Designing a minibinder against a Bacillales helix-turn-helix protein

An isoleucine in a loop between helices marks this site on a helix-turn-helix domain-containing protein from Bacillales. It lies with a valine and a leucine in a hydrophobic patch bordered by charged side chains. All structures and binding outcomes described here came from computation, and none was measured.

Target sequence: MKRAKSNLKTILDERNIPIRQLAKDTGIQFETLRRLYHDSSKQYSRDTIGRVCEVLEIEINDLLLLVEDE

Starting binder, 85 residues: ESILERFKRGFSHKELNFFLYIAIRVLKKKGEREKARALAKLSKRIVEAYKGMSEEERRRALRELAEILREEFGITVEEVVERMQ

The two are predicted to dock like this:
Amino acid sequence: MKRAKSNLKTILDERNIPIRQLAKDTGIQFETLRRLYHDSSKQYSRDTIGRVCEVLEIEINDLLLLVEDE
Amino acid sequence: ESILERFKRGFSHKELNFFLYIAIRVLKKKGEREKARALAKLSKRIVEAYKGMSEEERRRALRELAEILREEFGITVEEVVERMQ
């Protein structure tokens, strides 16, 4: 069975962007982005995904990877 | 040492990554969305090429980047550096 996995940690670490900077630039709460960074939430709002992709200039499939659930 | 002085001496590739992220943000704040998108597409290639450069090649590349940002994107290194602080 497959699930969406957040790739945000890889993207921010490679680009040297702190989570706090992304929170400032997106207007999203730090804790929401921290959970996305760690892939630790089962739910992500469409608004969070959209704003993050827009600010980082990435596509949805850069942010969310389809992986096997295990 | 100031961030501008480090730019002139040669950023690390991580510093360059963050510099380009802020440069894109500066363009967006000016309403230059197409230019921001164009710079975003180039940024990955710029940083990958930069990683393989010697210190002297990096300094030359940063001078060239400063010219490109001014001429093609309408922003200065100083503007970007001010927002990195």

The binder faced the site mainly with its second helix. Each trial made substitutions in the template, meaning the best binder so far, and was compared with it.

Trial 1. N17I was predicted to destabilize the complex severely. In the second helix, the binder's Asn17 had hydrogen-bonded to the backbone of target Glu14 and rested against target Arg15. With isoleucine there, the binder could not be placed reliably. A branched, hydrophobic side chain may fit poorly against this polar edge of the site.

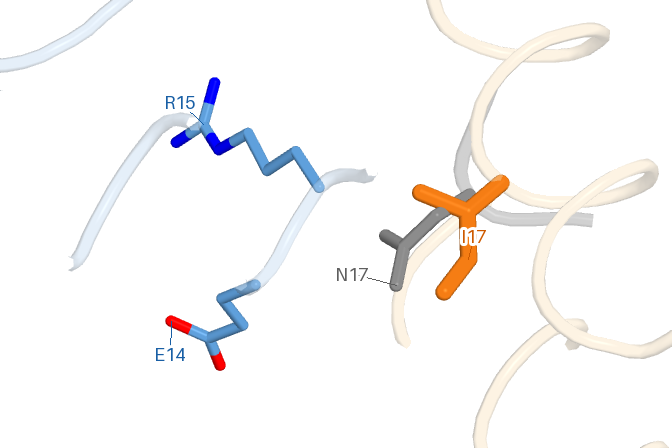
N17I beside target Glu14 and Arg15, with the old side chain gray, the new one orange and target residues blue, as in all the close-ups. These views use one predicted model apiece and draw its polar contacts as dashes; the text counts only contacts that most of the models share.

Trial 2. For R25S, the predicted effect was strongly negative. The binder's Arg25, two helical turns further along, had lain against target Asp25 and Val55, and the variant had no dependable binding arrangement. Serine was probably too short to span those residues, and it offered no positive charge to complement the aspartate.

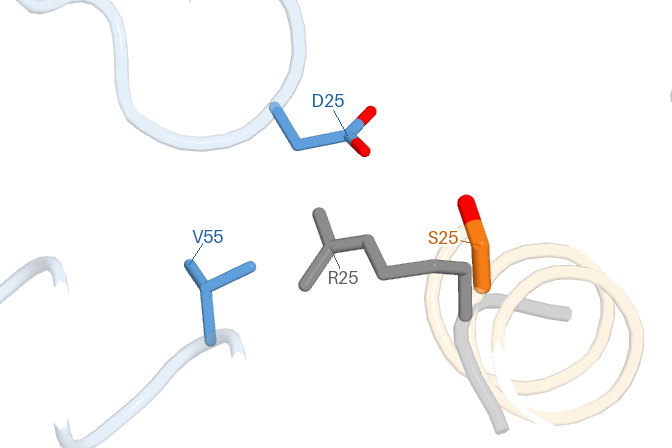
R25S with target Asp25 and Val55.

Trial 3. R37K was expected to make little difference. The binder's Arg37, in the third helix, only grazed target Glu57, and lysine did the same. The exchange preserved a long, positive side chain at the fringe of the interface. The starting design remained the template.

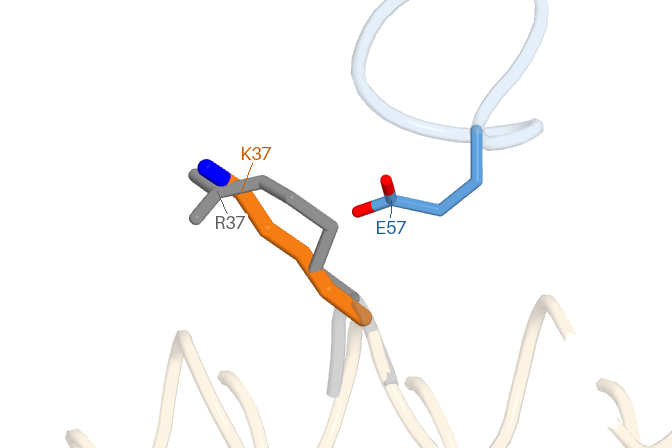
R37K near target Glu57.

Trial 4. The Y21W/A40Y variant was expected to be a much weaker binder. The binder's Tyr21 had sat centrally against target Ile17, Asp25, Val55 and Leu56 while hydrogen-bonding to Asp25. Its Ala40, in the third helix, had touched target Glu57. No convincing complex emerged with both enlarged. Tryptophan lacks tyrosine's hydroxyl, and either new ring could have crowded the interface, so the loss could not be assigned to one substitution.

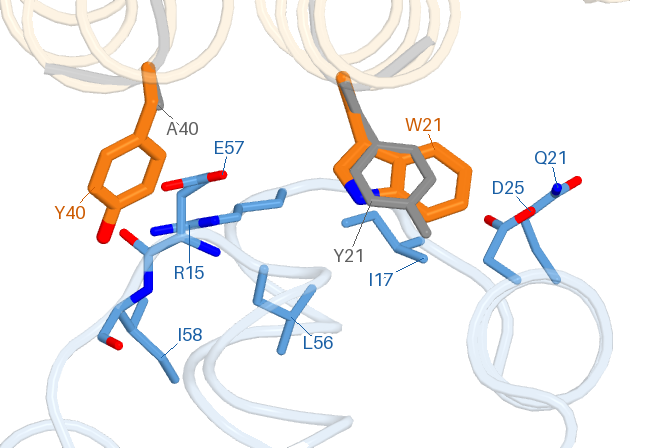
Y21W/A40Y laid onto the template's pose, with target Arg15, Ile17, Gln21, Asp25, Leu56, Glu57 and Ile58.

Trial 5. R25F was predicted to destabilize the complex greatly. The binder's Arg25 had covered target Asp25 and Val55, whereas phenylalanine left the binder's position uncertain. A ring might suit the valine, but it has nothing polar to offer a carboxylate. Together with the serine result, this suggested that arginine supplied more than bulk.

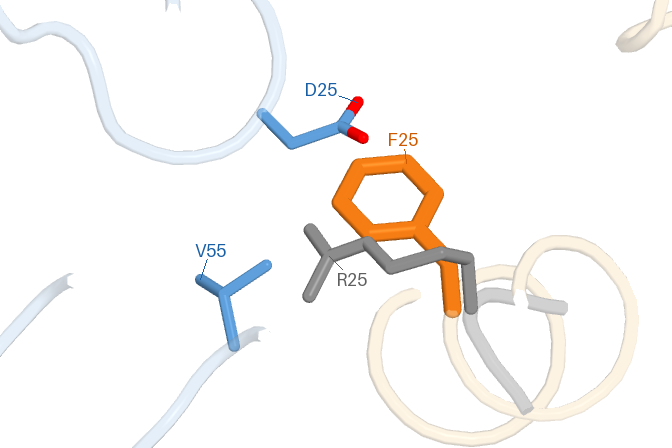
R25F with target Asp25 and Val55.

Trial 6. The pair N17M/R25K was expected to hurt considerably. The binder's Asn17 had met target Glu14 and Arg15, and its Arg25 had met target Asp25 and Val55, but the variant gave no trustworthy picture of either region. Methionine put a longer nonpolar chain at the polar edge, while lysine kept arginine's charge with a smaller head group. Either could have been responsible.

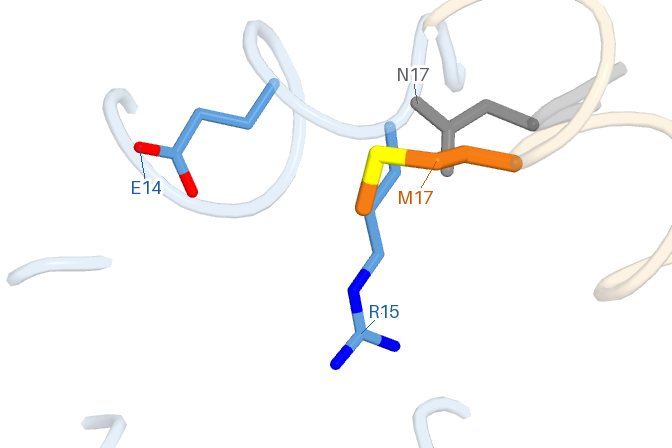
N17M beside target Glu14 and Arg15.

Trial 7. F18I had a negative predicted effect. The binder's Phe18, in the second helix, had pressed against target Ile17 and Gln21, and the isoleucine variant lacked a well-defined placement. Both side chains are hydrophobic, so the length and flat face of the ring may have mattered for covering this part of the target.

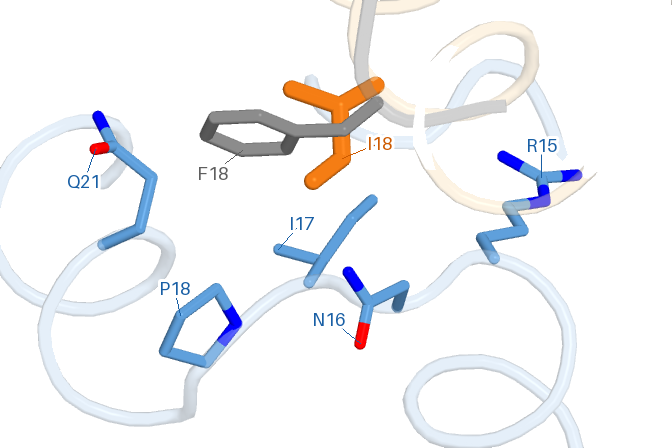
F18I with target Arg15, Asn16, Ile17, Pro18 and Gln21.

Trial 8. K14L/K28Y was expected to give a weaker binder. These positions flanked the binding face of the second helix. The binder's Lys14 had leaned on target Asn16, while its Lys28 had hydrogen-bonded to the backbone of target Glu54 and formed a salt bridge, a pairing of opposite charges, with target Glu57. The variant's placement was too uncertain to show what either replacement did.

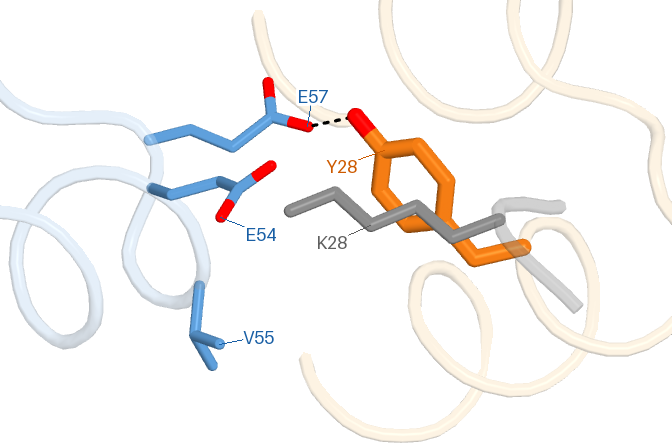
K28Y with target Glu54, Val55 and Glu57.

Trial 9. On its own, K28Y was also predicted to destabilize the complex. The binder's Tyr28 hydrogen-bonded to target Glu57 but gave up lysine's salt bridge and its bond to the backbone of target Glu54. Binder Phe18 gained a backbone hydrogen bond with target Arg15 and packing against target Asn16 and Pro18, apparently without compensating. A stiff ring may be less able than a flexible chain to reach the target backbone here. K28Y thus sufficed for a loss, leaving the contribution of K14L unclear.

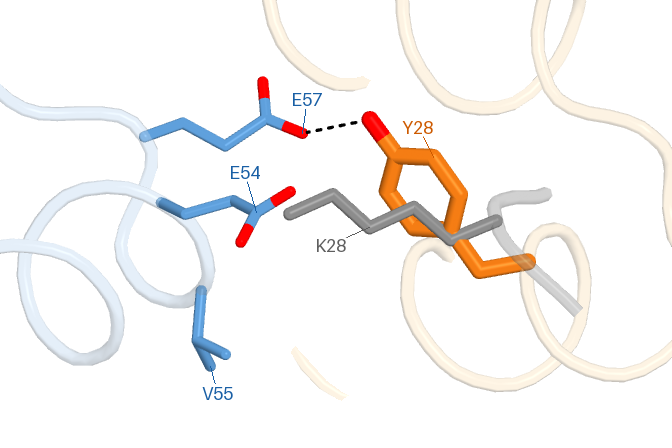
K28Y alongside target Glu54, Val55 and Glu57.

Trial 10. The predicted effect of I22V/K28I was sharply negative. In the second helix, the binder's Ile22 had only brushed target Gln21, whereas its Lys28 had made polar contacts with target Glu54 and Glu57. No reliable arrangement was found for the variant. An isoleucine side chain cannot hydrogen-bond, which made position 28 a plausible cause, although the shorter Val22 could also have disturbed the binder's packing.

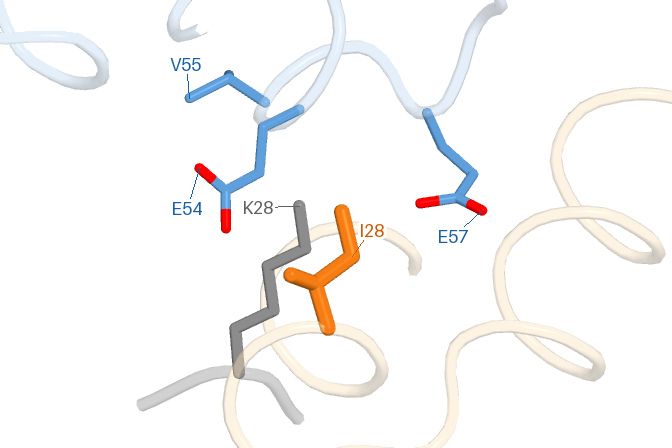
K28I with target Glu54, Val55 and Glu57.

Trial 11. K28Q/E72R was predicted to stabilize the complex substantially. The binder's Gln28 retained the hydrogen bond to the backbone of target Glu54, added one to the backbone of target Val55, and replaced the salt bridge to target Glu57 with a hydrogen bond. Binder position 72, in the fourth helix, had no persistent target contact before or after. Elsewhere, binder Phe18 gained a backbone bond with target Arg15 and packing on target Asn16, while binder Arg25 came near the like-charged target Arg51. Glutamine's amide, which both donates and accepts hydrogen bonds, seemed well matched to the exposed backbone. Neither substitution was tested alone, however, and Arg72 could have acted through the binder's fold or overall charge. Both were carried into the new template.

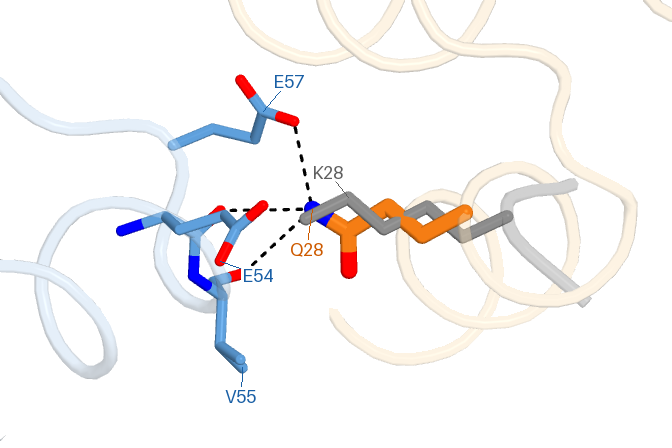
K28Q with target Glu54, Val55 and Glu57.

Trial 12. N17S was expected to help. The binder's Ser17 still rested against target Arg15 but lost asparagine's hydrogen bond to the backbone of target Glu14, while binder Lys14 gained a backbone hydrogen bond to target Asn16. The lost bond was evidently dispensable. A smaller polar side chain may have let the helix settle against the loop, which would also fit the poor result with isoleucine. Ser17 joined Gln28 and Arg72 in the template.

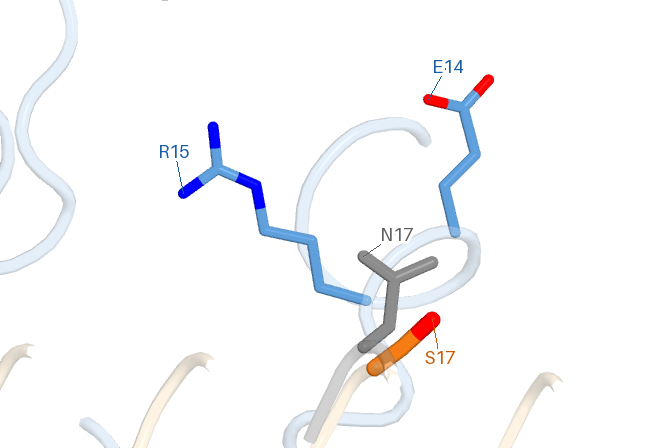
N17S beside target Glu14 and Arg15.

Trial 13. With R25K alone, the design was expected to be a far weaker binder. In this template, the binder's Arg25 packed against target Asp25 and formed a salt bridge with it. Lysine preserved both interactions and no longer sat close to target Arg51, so the contacts did not explain the loss. A need for arginine's reach or broad guanidinium group would fit the serine, phenylalanine and lysine results, but remained an inference.

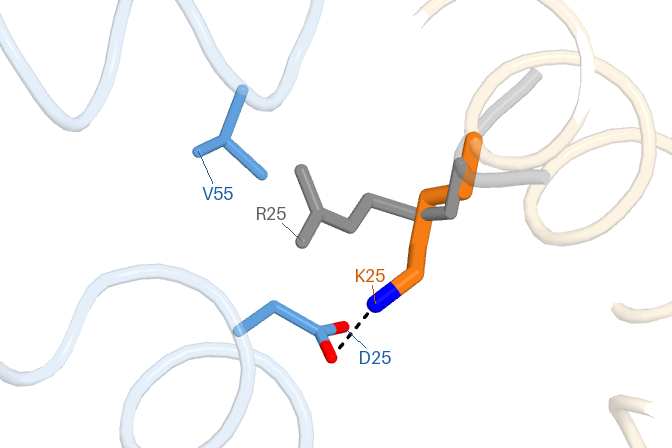
R25K with target Asp25 and Val55.

Trial 14. F18R/Q28K was predicted to destabilize the complex markedly. By now, the binder's Phe18 covered target Asn16, Ile17, Pro18 and Gln21, and its Gln28 bonded to target Glu54, Val55 and Glu57. The variant could not be positioned with confidence. It put a charge on a partly hydrophobic loop and undid the glutamine substitution, and the two effects could not be separated.

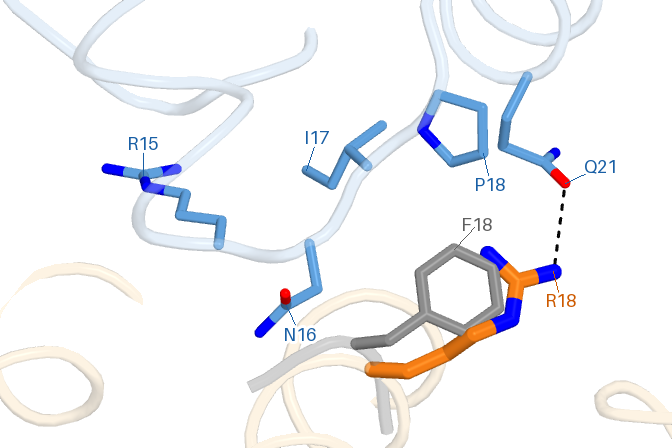
F18R with target Arg15, Asn16, Ile17, Pro18 and Gln21.

Trial 15. E15D/Y21R had a large negative predicted effect. The binder's Glu15, early in the second helix, had made only glancing contact with target Asn16, while its Tyr21 had filled the patch around target Ile17, Val55 and Leu56. No credible binding geometry emerged. Arginine could in principle pair with target Asp25, but would probably cover that patch less well than a ring. Aspartate is also a poorer helix former than glutamate, so both substitutions may have contributed.

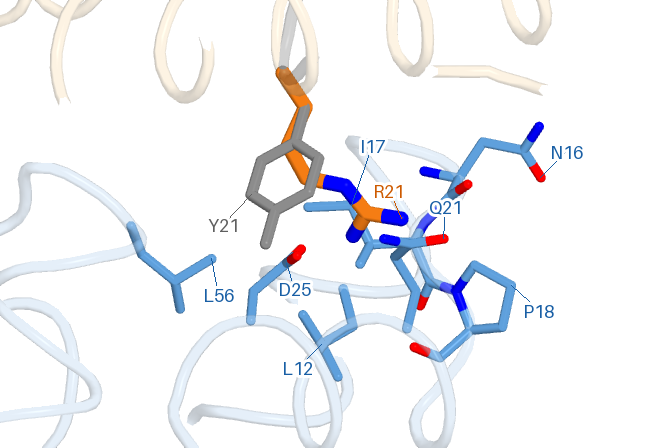
Y21R laid onto the template's pose, with target Leu12, Asn16, Ile17, Pro18, Gln21, Asp25 and Leu56.

Trial 16. The predicted effect of I24V was about neutral. At binder position 24, in the second helix, isoleucine and valine both just skimmed target Glu57. Removing a carbon from this peripheral side chain seemed to cost little, and the template kept Ile24.

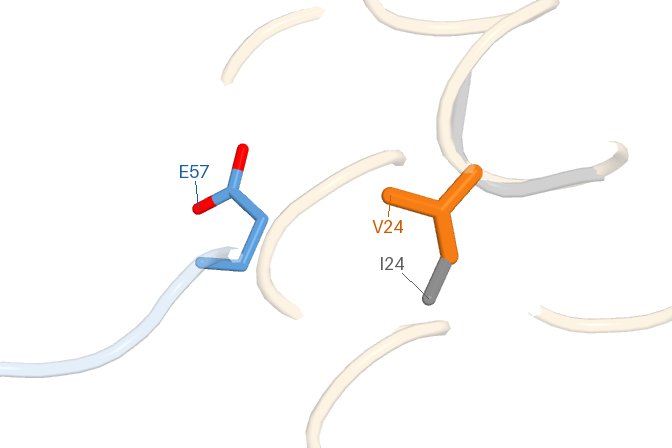
I24V near target Glu57.

Trial 17. R37F was expected to hurt. The binder's Phe37 was as marginal a neighbour of target Glu57 as arginine had been, so direct contacts offered no explanation. Since lysine had been tolerated, a positive charge near the glutamate, or simply a polar side chain on this part of the third helix, may have been useful.

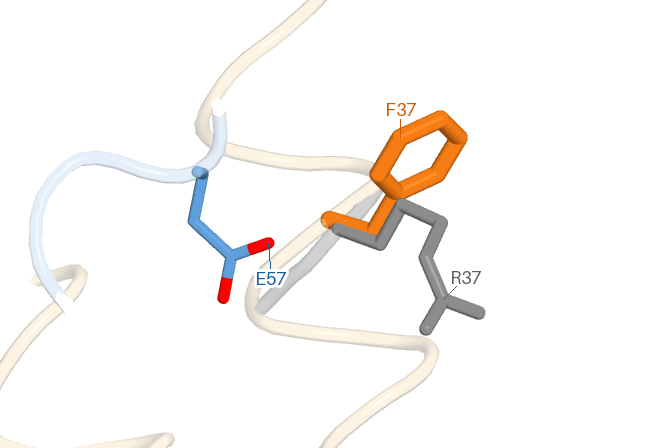
R37F near target Glu57.

Trial 18. F18H was predicted to destabilize the complex heavily. The binder's His18 kept the backbone hydrogen bond with target Arg15 and added a bond to the backbone of target Asn16, but lost phenylalanine's packing on target Asn16, Ile17, Pro18 and Gln21. Binder Arg25 regained contact with target Val55. The smaller, more polar ring apparently sacrificed more in surface coverage than these additions returned.

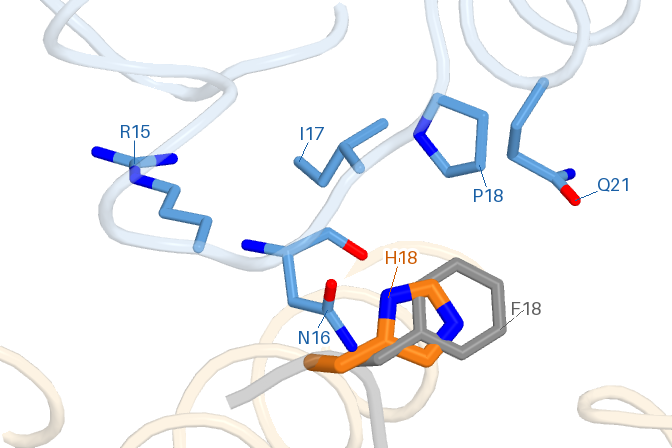
F18H with target Arg15, Asn16, Ile17, Pro18 and Gln21.

Trial 19. S17Y/F18Q was expected to produce a much weaker binder. The binder's Tyr17 lay against target Glu14 as well as target Arg15, where serine had touched only the latter. Its Gln18 merely grazed target Arg15 and Asn16, losing the backbone bond and the broad packing of phenylalanine. That loss echoed the histidine result, although the bulky Tyr17 might also have held the helix away from the loop. The template was unchanged.

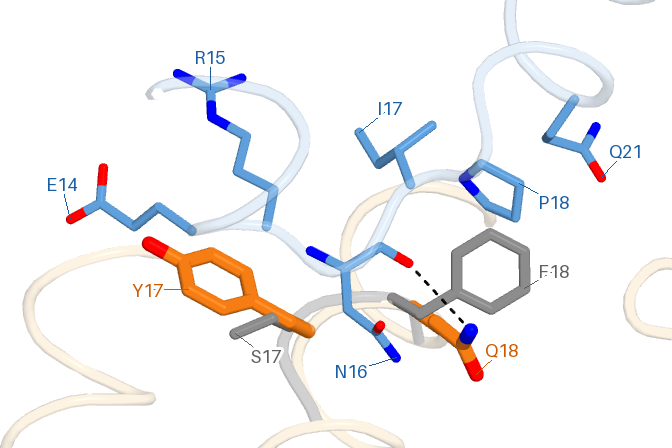
S17Y/F18Q with target Glu14, Arg15, Asn16, Ile17, Pro18 and Gln21.

The best design overall came from trial 12 and carried N17S/K28Q/E72R. It was predicted to be a much stronger binder than the starting design, with a confidently modelled interface.

Final binder: ESILERFKRGFSHKELSFFLYIAIRVLQKKGEREKARALAKLSKRIVEAYKGMSEEERRRALRELAEILRERFGITVEEVVERMQ

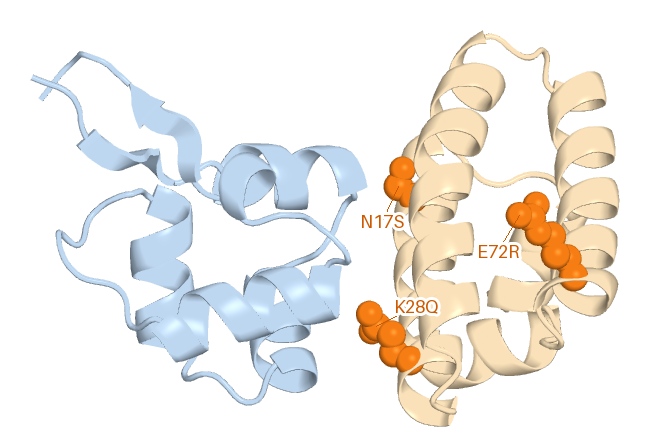
The whole final complex, with the target pale blue, the binder pale orange and the side chains that differ from the start as orange spheres.

For this target, the predictions favored an interface carried by binder positions 17, 18, 21, 25 and 28, along one helix. Position 18 did best with phenylalanine spread over target Asn16, Ile17, Pro18 and Gln21. Tyrosine at position 21 combined a ring for target Ile17, Val55 and Leu56 with a hydroxyl for target Asp25, though its replacements were only tested in pairs. Position 25 called for arginine opposite that aspartate, and even lysine was a poor substitute.

Toward the ends of this face, the predictions favored neutral, polar side chains: a small serine at position 17 against target Arg15, and glutamine at position 28 to bond with target Glu57 and the backbone of target Glu54 and Val55. Glutamine's advantage was seen only together with binder Arg72. At the margins, binder position 24 tolerated valine and position 37 tolerated lysine. The predictions argued against large or hydrophobic residues at binder positions 17 and 28, smaller or more polar replacements for Phe18, any tested departure from Arg25, and phenylalanine at position 37.